Substitutions in a nanobody against a bacterial redox protein

The target, a bacterial redox protein: MATITATYLGDLRVESVHVASGARLITDAPVDNNGKGEGFSPTDLCATALASCAMTIIGIYGKMHDVDVTGTSIEVTKTMSANPRRIGKLEVVFTMPDREYTDKQKTMIERAAHTCPVHLSLHPDVEQVFTFHWKR

The starting nanobody, numbered sequentially along its chain: QVQLAETGGGLVQPGGARTLSCAASESIEDFLLTGWYRQAPGKPRELVAEILLNDATDYGDSLKGRFTISRDNAANTVNLQMNNLAPEDTALYYCNAAAWKGDNFYEYWGQGTQVTVSS

Predicted structure:
């Protein structure tokens, strides 16, 4: 059973369907690679996957320990490398909600983020930087 | 369905030591988190120790140094070494684990093993 099906739509666009849910996603090439730049590129999906995977693990840890991380905002910066063209660096910045967290909670949340499957699956030459901004 | 079985409980004298073991019905290398909790009569359940897939560990307040959690992949167990036990450590000790099954996250609990510290 396929997890994802996809169709090339032409013009360097691909539509993917998550088979179980029917959810849809379109990728487009970046403007500097003859695309239209109207949405996510494939490497943008890698960046997004890292951020959402790490956030999911943080959410699971919070649920298990009754630590509320709802409202965390995330910014991701993708930097490309050459020879060959590939993702070189992904910087993921978590701005945590304005709530009190203990030092132990902060430490374990930051450690848990590095256990996510996407983090573990990316090529080891991809530099992955997780930064947390704690308001309290 | 993942099953967790605790062993190693029993009666121990103050100052003594004990190792608790949690055997899993599936490979512990697939577990995101594995840990030990305890519950004394009339008290809420509290974290004793946990170990993440990347070997990061955490301990309940003031238990670090006396208690050590470790993973034994060959034996497929997560172990809790408890040293210098005191009556305050008397509790029912539970193993728990968190793992994906397909696209869903699940939490599993053992039935618990009693540790009783008495003179």
């Amino acid at each position: 059973m396929a997890t994802i099906t996809a169709t090339y739509l032409g013009d360097l666009r691909v539509e993917s369907v998550h088979v179980a849910s029917g959810a849809r996603l379109i990728t487009d090439a970046p403007v500097d690679n003859n695309g239209k730049g109207e949405g996510f590129s494939p490497t943008d999906l890698c960046a997004t996957a890292l951020a959402s995977c790490a956030m999911t693990i943080i959410g699971i840890y919070g649920k298990m320990h009754d630590v509320d991380v709802t409202g965390t905002s995330i910014e991701v910066t993708k930097t490309m490398s050459a020879n060959p063209r590939r993702i070189g660096k992904l910087e993921v910045v978590f701005t945590m909600p304005d709530r009190e967290y203990t030092d132990k909670q902060k430490t374990m949340i930051e450690r848990a983020a590095h256990t996510c499957p996407v983090h573990l699956s990316l090529h080891p030459d991809v530099e992955q930087v997780f930064t947390f901004h704690w308001k309290r | 369905q993942v099953q967790l079985a605790e062993t190693g409980g029993g009666l121990v004298q103050p100052g003594g030591a004990r190792t608790l073991s949690c055997a899993a019905s599936e490979s512990i290398e697939d577990f995101l988190l594995t840990g030990w909790y305890r519950q004394a009569p009339g008290k809420p359940r509290e974290l004793v120790a946990e170990i993440l897939l990347n070997d990061a560990t955490d301990y309940g307040d003031s238990l670090k140094g006396r208690f050590t959690i470790s993973r034994d992949n060959a034996a497929n167990t997560v172990n809790l070494q408890m040293n210098n036990l005191a009556p305050e450590d008397t509790a029912l000790y539970y193993c728990n684990a968190a793992a994906w099954k397909g696209d869903n996250f699940y939490e599993y609990w053992g039935q618990g093993t009693q540790v009783t510290v008495s003179s």

All structures and binding effects here are computed predictions, and none was measured.

The first design made N54→Y in the nanobody's CDR2. The starting design had no reliable placement on the target, so N54 had no known partners. The result was a predicted loss. The larger, aromatic tyrosine found no dependable contacts either, leaving the cause open.

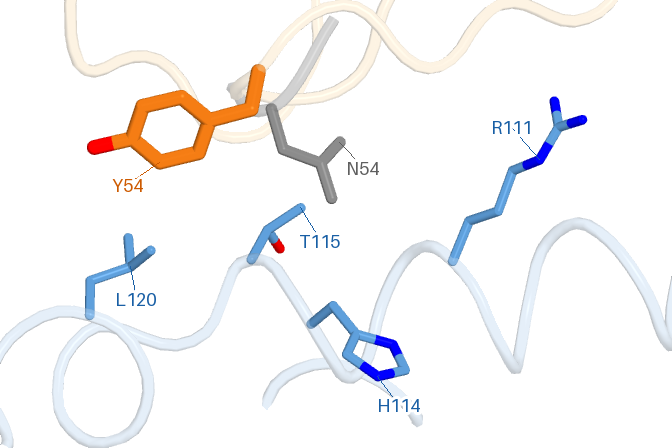
N54→Y with target R111, H114 and T115, showing the old side chain in gray, the new one in orange and target residues in blue. These views use one predicted model apiece and draw its polar contacts as dashes; the discussion ignores those that don't recur across predictions.

A98→W replaced a CDR3 alanine, also without assigned contacts, with a bulky indole. Computed binding stayed about level, and the nanobody's position remained uncertain.

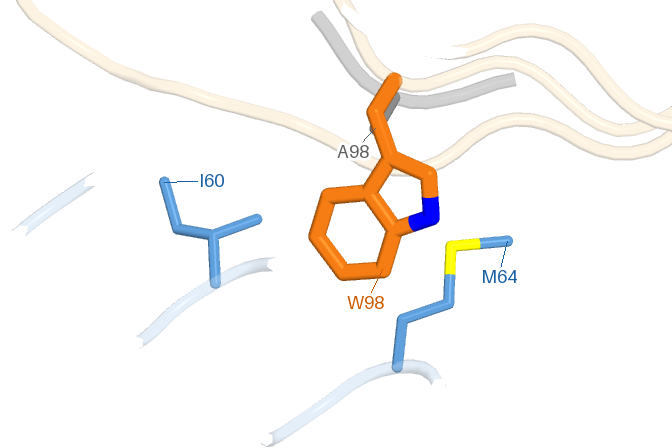
A98→W with target I60 and M64.

In CDR2, T57→F exchanged a small polar residue with no established partner for an aromatic one. Predicted binding hardly moved, and the added hydrophobic surface brought no settled pose.

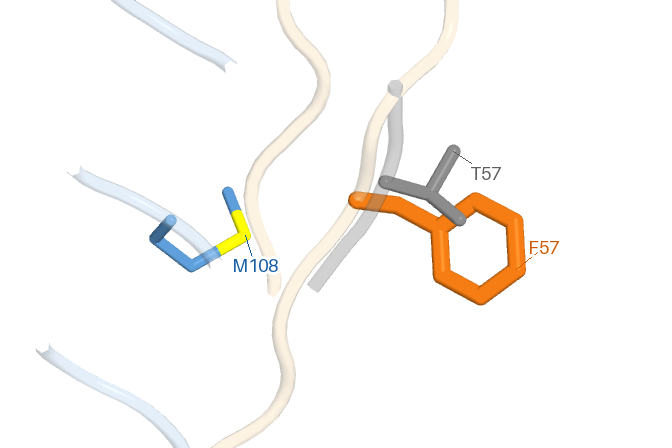
T57→F with target M108.

L52→V shortened a CDR2 leucine whose contacts were likewise unknown. Computed binding went down. Valine has less reach, but without a trustworthy pose the loss could not be traced to any contact.

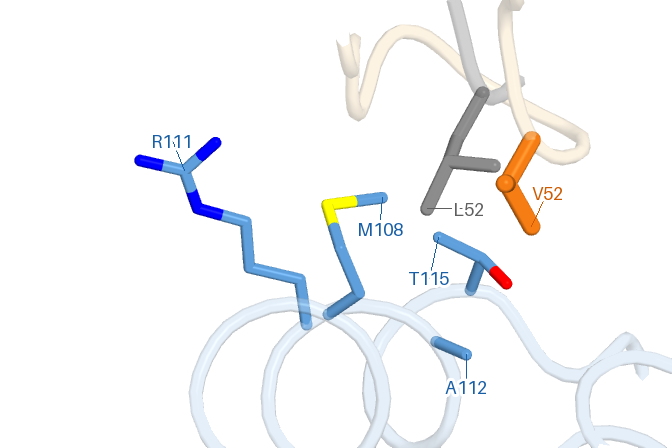
L52→V with target M108, R111 and A112.

Another design combined L32→A in CDR1, L53→R in CDR2 and D103→N in CDR3, all at positions without defined partners. The set was predicted to diminish binding. It gave up two hydrophobic side chains, though the pose stayed too uncertain to implicate either.

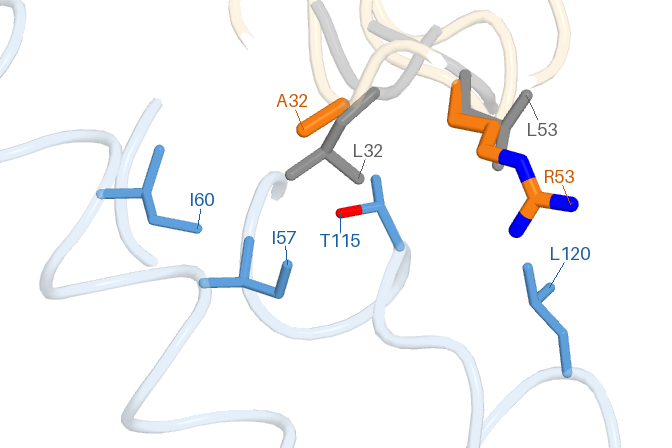
L32→A and L53→R with target I57, I60 and T115.

L32→I, D58→G in CDR2 and F105→R in CDR3 changed a leucine's branching, removed an acid and swapped a ring for a positive charge. None of the old residues had dependable contacts. A predicted loss followed, with no new contacts to explain it.

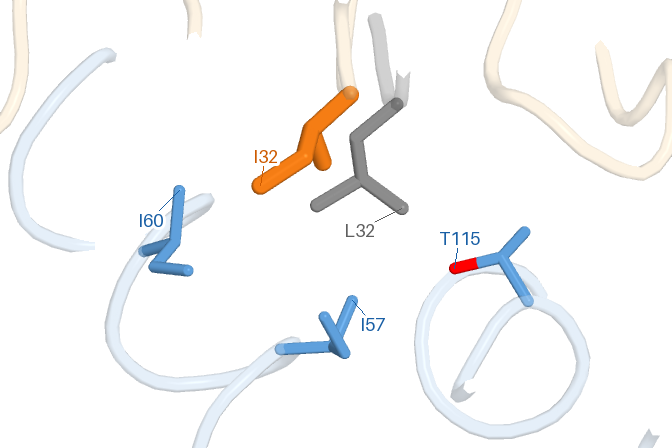
L32→I with target I57, I60 and T115.

L33→Q in CDR1, L53→R and D58→E made two leucines polar and lengthened an acid, again where no partners were known. Computed binding fell, and the nanobody still had no clear footing.

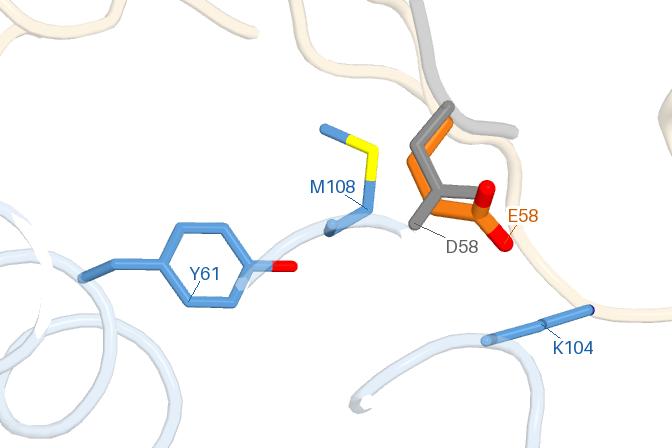
D58→E with target Y61, K104 and M108.

L32→V, L53→Y, D103→N and F105→L altered unplaced residues in all three loops. This too was a predicted loss. The model remained unsure of the complex, so no single substitution could be blamed.

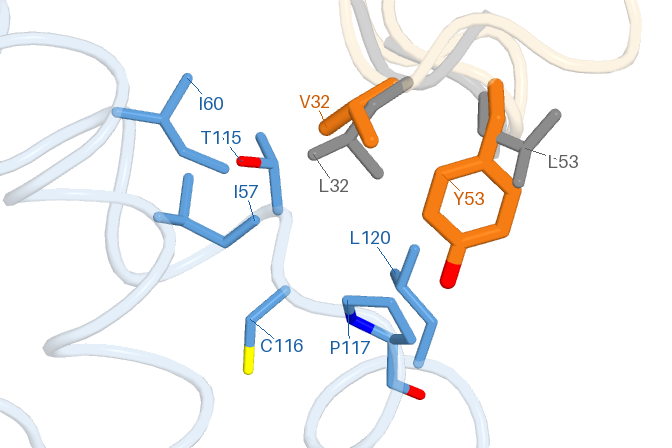
L53→Y and L32→V with target I57, I60, T115 and L120, the old binder laid onto the new pose.

E50→Y, L53→M, N54→R and D58→G reworked CDR2, which had no defined contacts, removing two negative charges and adding a positive one. Computed binding dropped, and no credible interface emerged.

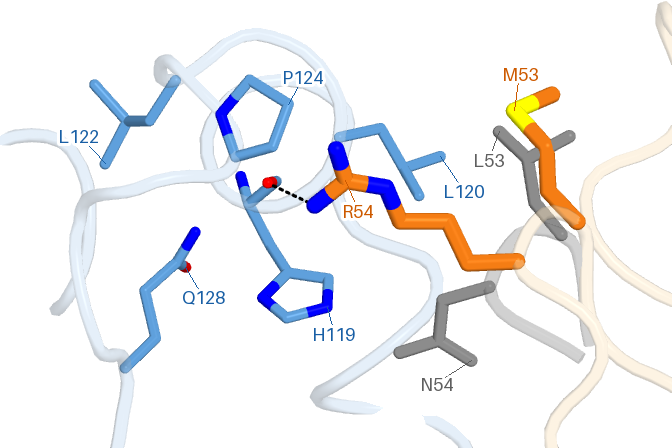
N54→R and L53→M with target H119, L120 and L122, the old binder laid onto the new pose.

L33→F put an aromatic ring in place of a CDR1 leucine with no known partner. Predicted binding was essentially unchanged. F33 did settle against the target's I60, Y61 and M64, a hydrophobic patch chemically suited to a ring, but those contacts brought no clear benefit and the substitution was not kept.

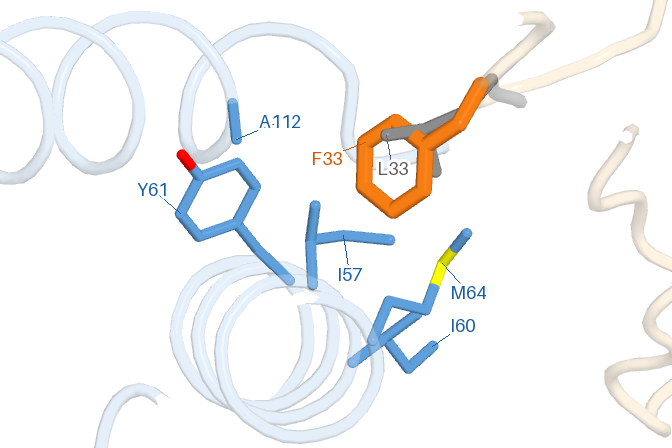
L33→F with target I60, Y61 and M64.

N54→L, T57→R, D58→E and Y59→I replaced more CDR2 residues that lacked assigned contacts. Together they were predicted to diminish binding, for reasons the unsettled pose did not reveal. The starting design remained the running best.

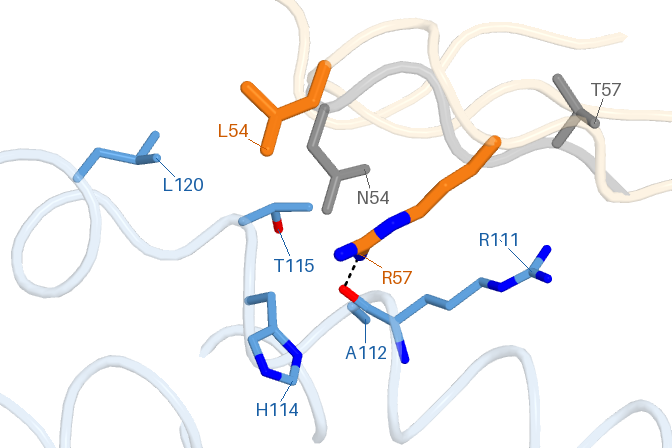
N54→L and T57→R with target R111, H114 and T115.

D58→A trimmed the CDR2 aspartate, still without an established partner, to a methyl group. Computed binding went up, and this design became the running best. The nanobody now had a defined pose, with A58 resting against the target's K104 and M108. A small nonpolar group probably fits beside methionine and the hydrocarbon stem of lysine more easily than a carboxylate, which is costly to bury. Glycine and glutamate had appeared here only alongside other substitutions, so their own effects were unknown.

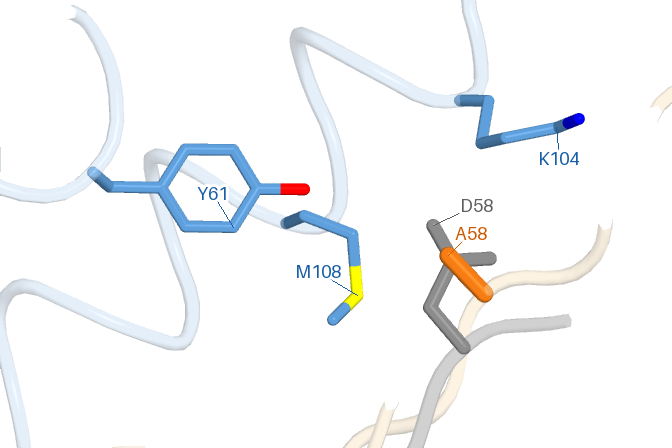
D58→A with target Y61, K104 and M108.

The next design added T34→S in CDR1, L53→M and E107→Q in CDR3. T34 had no steady contact, while L53 lay against the target's T115 and E107 against its M64. There was no appreciable change in predicted binding, and the set was left behind. M53 and Q107 kept the same partners and S34 remained free, as might be expected of conservative replacements, although the nanobody's L52 lost touch with target Y61.

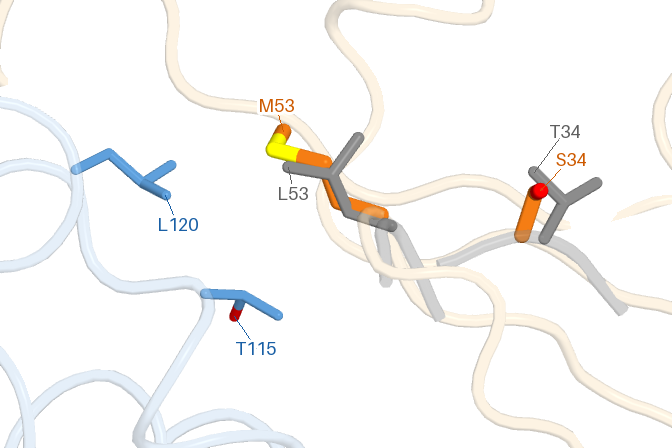
L53→M and T34→S with target T115 and L120.

E50→H, L52→Y, N54→D and Y59→D changed a well-connected part of CDR2. E50 had hydrogen-bonded to the target's Y61 and H65 and leaned on Y61 and M108, while L52 nestled among target Y61, M108, R111 and A112. N54 had hydrogen-bonded to the target's R111 backbone and touched T115, and the backbone of Y59 had bonded to target K104. The outcome was a large predicted loss, and the defined pose vanished. Histidine may have failed to reproduce glutamate's hydrogen bonds, and tyrosine may have crowded the leucine's niche, but the simultaneous changes could not be separated.

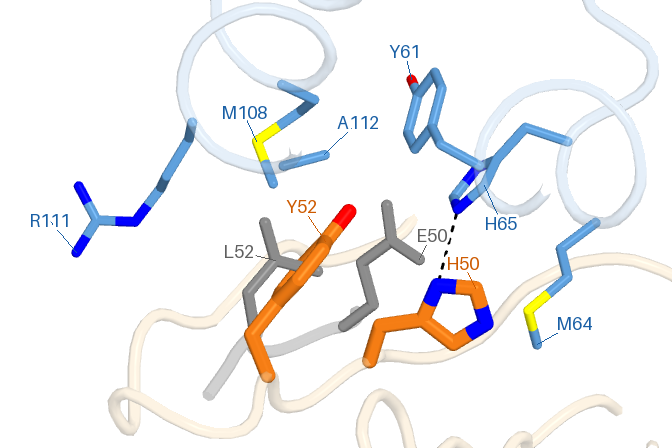
L52→Y and E50→H with target Y61, H65, M108 and R111.

L52→F, T57→E, A98→W and E107→F added three rings and an acid. L52 had filled that same niche, T57 had grazed the target's M108, and A98 and E107 had both met its M64. Computed binding went down sharply, and the nanobody could no longer be placed reliably. Crowding is a plausible cause, since both designs with an aromatic residue at 52 lost the pose, though neither isolated it. A98→W had been neutral alone, but in a design with no settled interface to disturb.

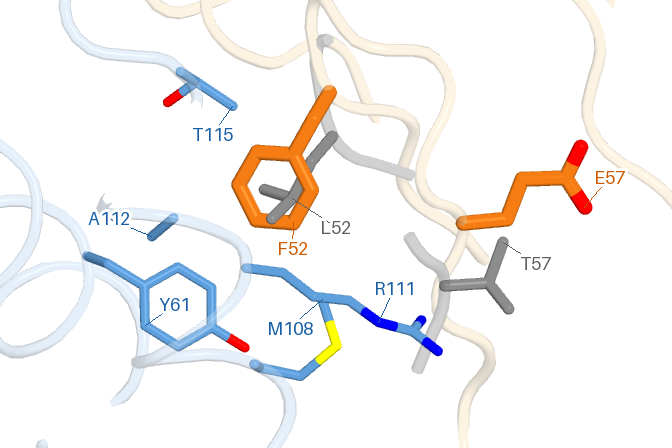
L52→F and T57→E with target Y61, M108, R111 and A112.

L53→M and E107→Q then returned with two CDR3 substitutions, A99→V and W100→F. L53 had touched the target's T115, E107 its M64 and W100 its I60, while A99 had no steady partner. This combination gave a predicted gain and became the running best. F100 reached target I57 as well as I60, M53 stayed on T115, Q107 only brushed M64, and V99 remained free. L52 again lost target Y61. Because the two returning substitutions had been part of a neutral set, the gain may have come from the smaller ring fitting the isoleucines better, or from valine shaping the loop. Neither was tested alone.

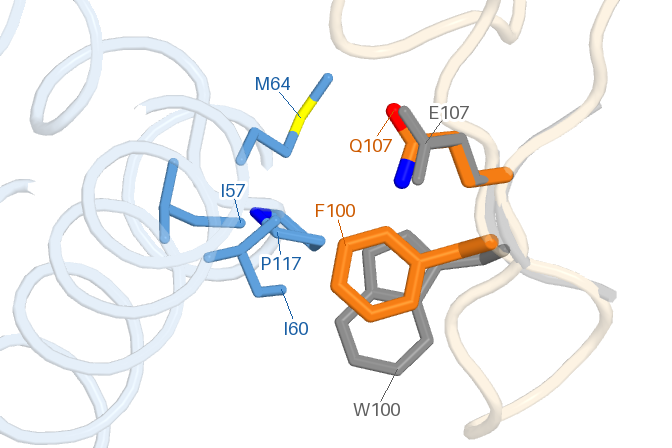
W100→F and E107→Q with target I57, I60 and M64.

On that background came E29→A and L32→W in CDR1, with D103→E in CDR3. Neither acid had a steady contact, and L32 only skimmed the target's I57, I60 and T115. The design was predicted to boost binding greatly and took over as the running best. W32 spread across target I57, I60, Y61 and M64 and hydrogen-bonded to T115, while A29 and E103 had no lasting contacts. Tryptophan was the likeliest contributor, since its broad ring can cover hydrophobic surface that leucine scarcely reached while its NH offers a hydrogen bond.

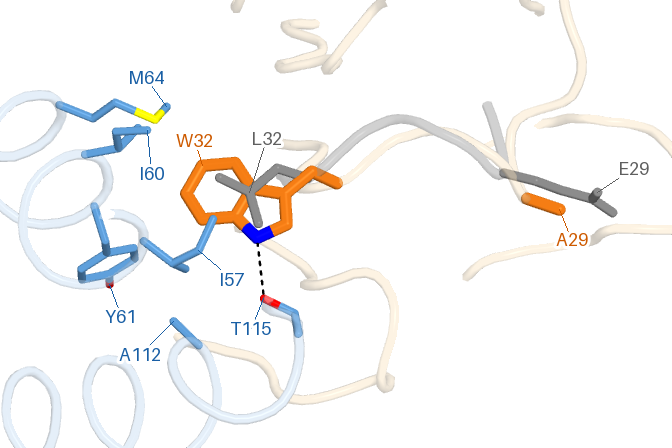
L32→W and E29→A with target I57, I60, Y61, M64 and T115.

W32→V, made alone, put a short branched side chain in place of the ring that covered those residues and bonded to target T115. Computed binding fell steeply. V32 kept only a glancing contact with T115. Elsewhere, A58 gained contact with target K104, while N54 lost its backbone hydrogen bond to target R111. This single substitution showed how much the prediction depended on W32, probably because valine can neither span the patch nor supply the hydrogen bond.

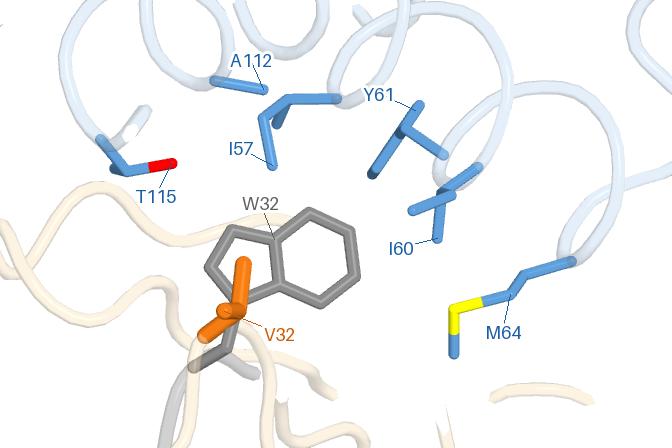
W32→V with target I57, I60, Y61, M64 and T115.

The best design overall therefore kept W32, together with E29→A, L53→M, D58→A, A99→V, W100→F, D103→E and E107→Q. It showed a large predicted gain over the start and had a confidently modelled interface.

Its sequence: QVQLAETGGGLVQPGGARTLSCAASESIADFWLTGWYRQAPGKPRELVAEILMNDATAYGDSLKGRFTISRDNAANTVNLQMNNLAPEDTALYYCNAAVFKGENFYQYWGQGTQVTVSS

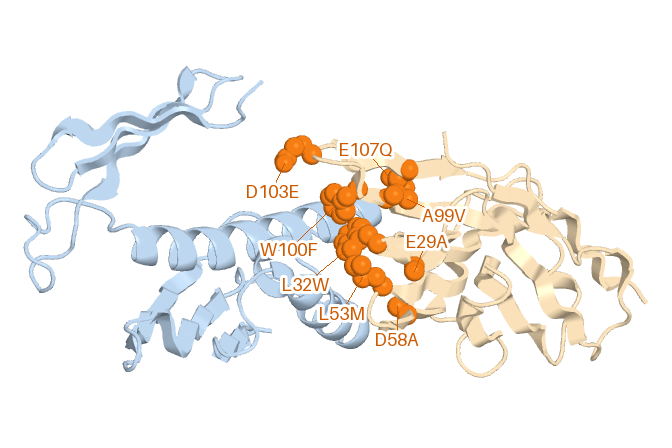
The final complex, with the target in pale blue, the binder in pale orange and side chains that differ from the start as orange spheres.

Against this target, the predictions favor covering the helical patch of I57, I60, Y61 and M64 with hydrophobic side chains. The nanobody's W32 is the best-supported anchor, combining broad coverage with a hydrogen bond to target T115. Around it, F100 meets target I57 and I60, F105 meets I60 and M64, L33 meets Y61 and M64, and the small A98 sits against M64.

Along the target's helical stretch from K104 to T115, the predictions favor small or aliphatic residues: A58 on M108, A56 on M108 and R111, L52 among M108, R111 and A112, and M53 on T115. Polar partners complete the modelled interface. The nanobody's E50 hydrogen-bonds to target Y61 and H65, N54 bonds to R111, and target K104 takes both a backbone hydrogen bond from Y59 and a salt bridge from framework D61.

The predictions disfavor a small side chain at nanobody position 32 and the original aspartate at 58. Tyrosine at 54 and valine at 52 also lowered computed binding, though before any pose was established. Aromatic residues at 52 and wholesale changes to the polar contacts of CDR2 look risky, with the caution that they were only tried in combination.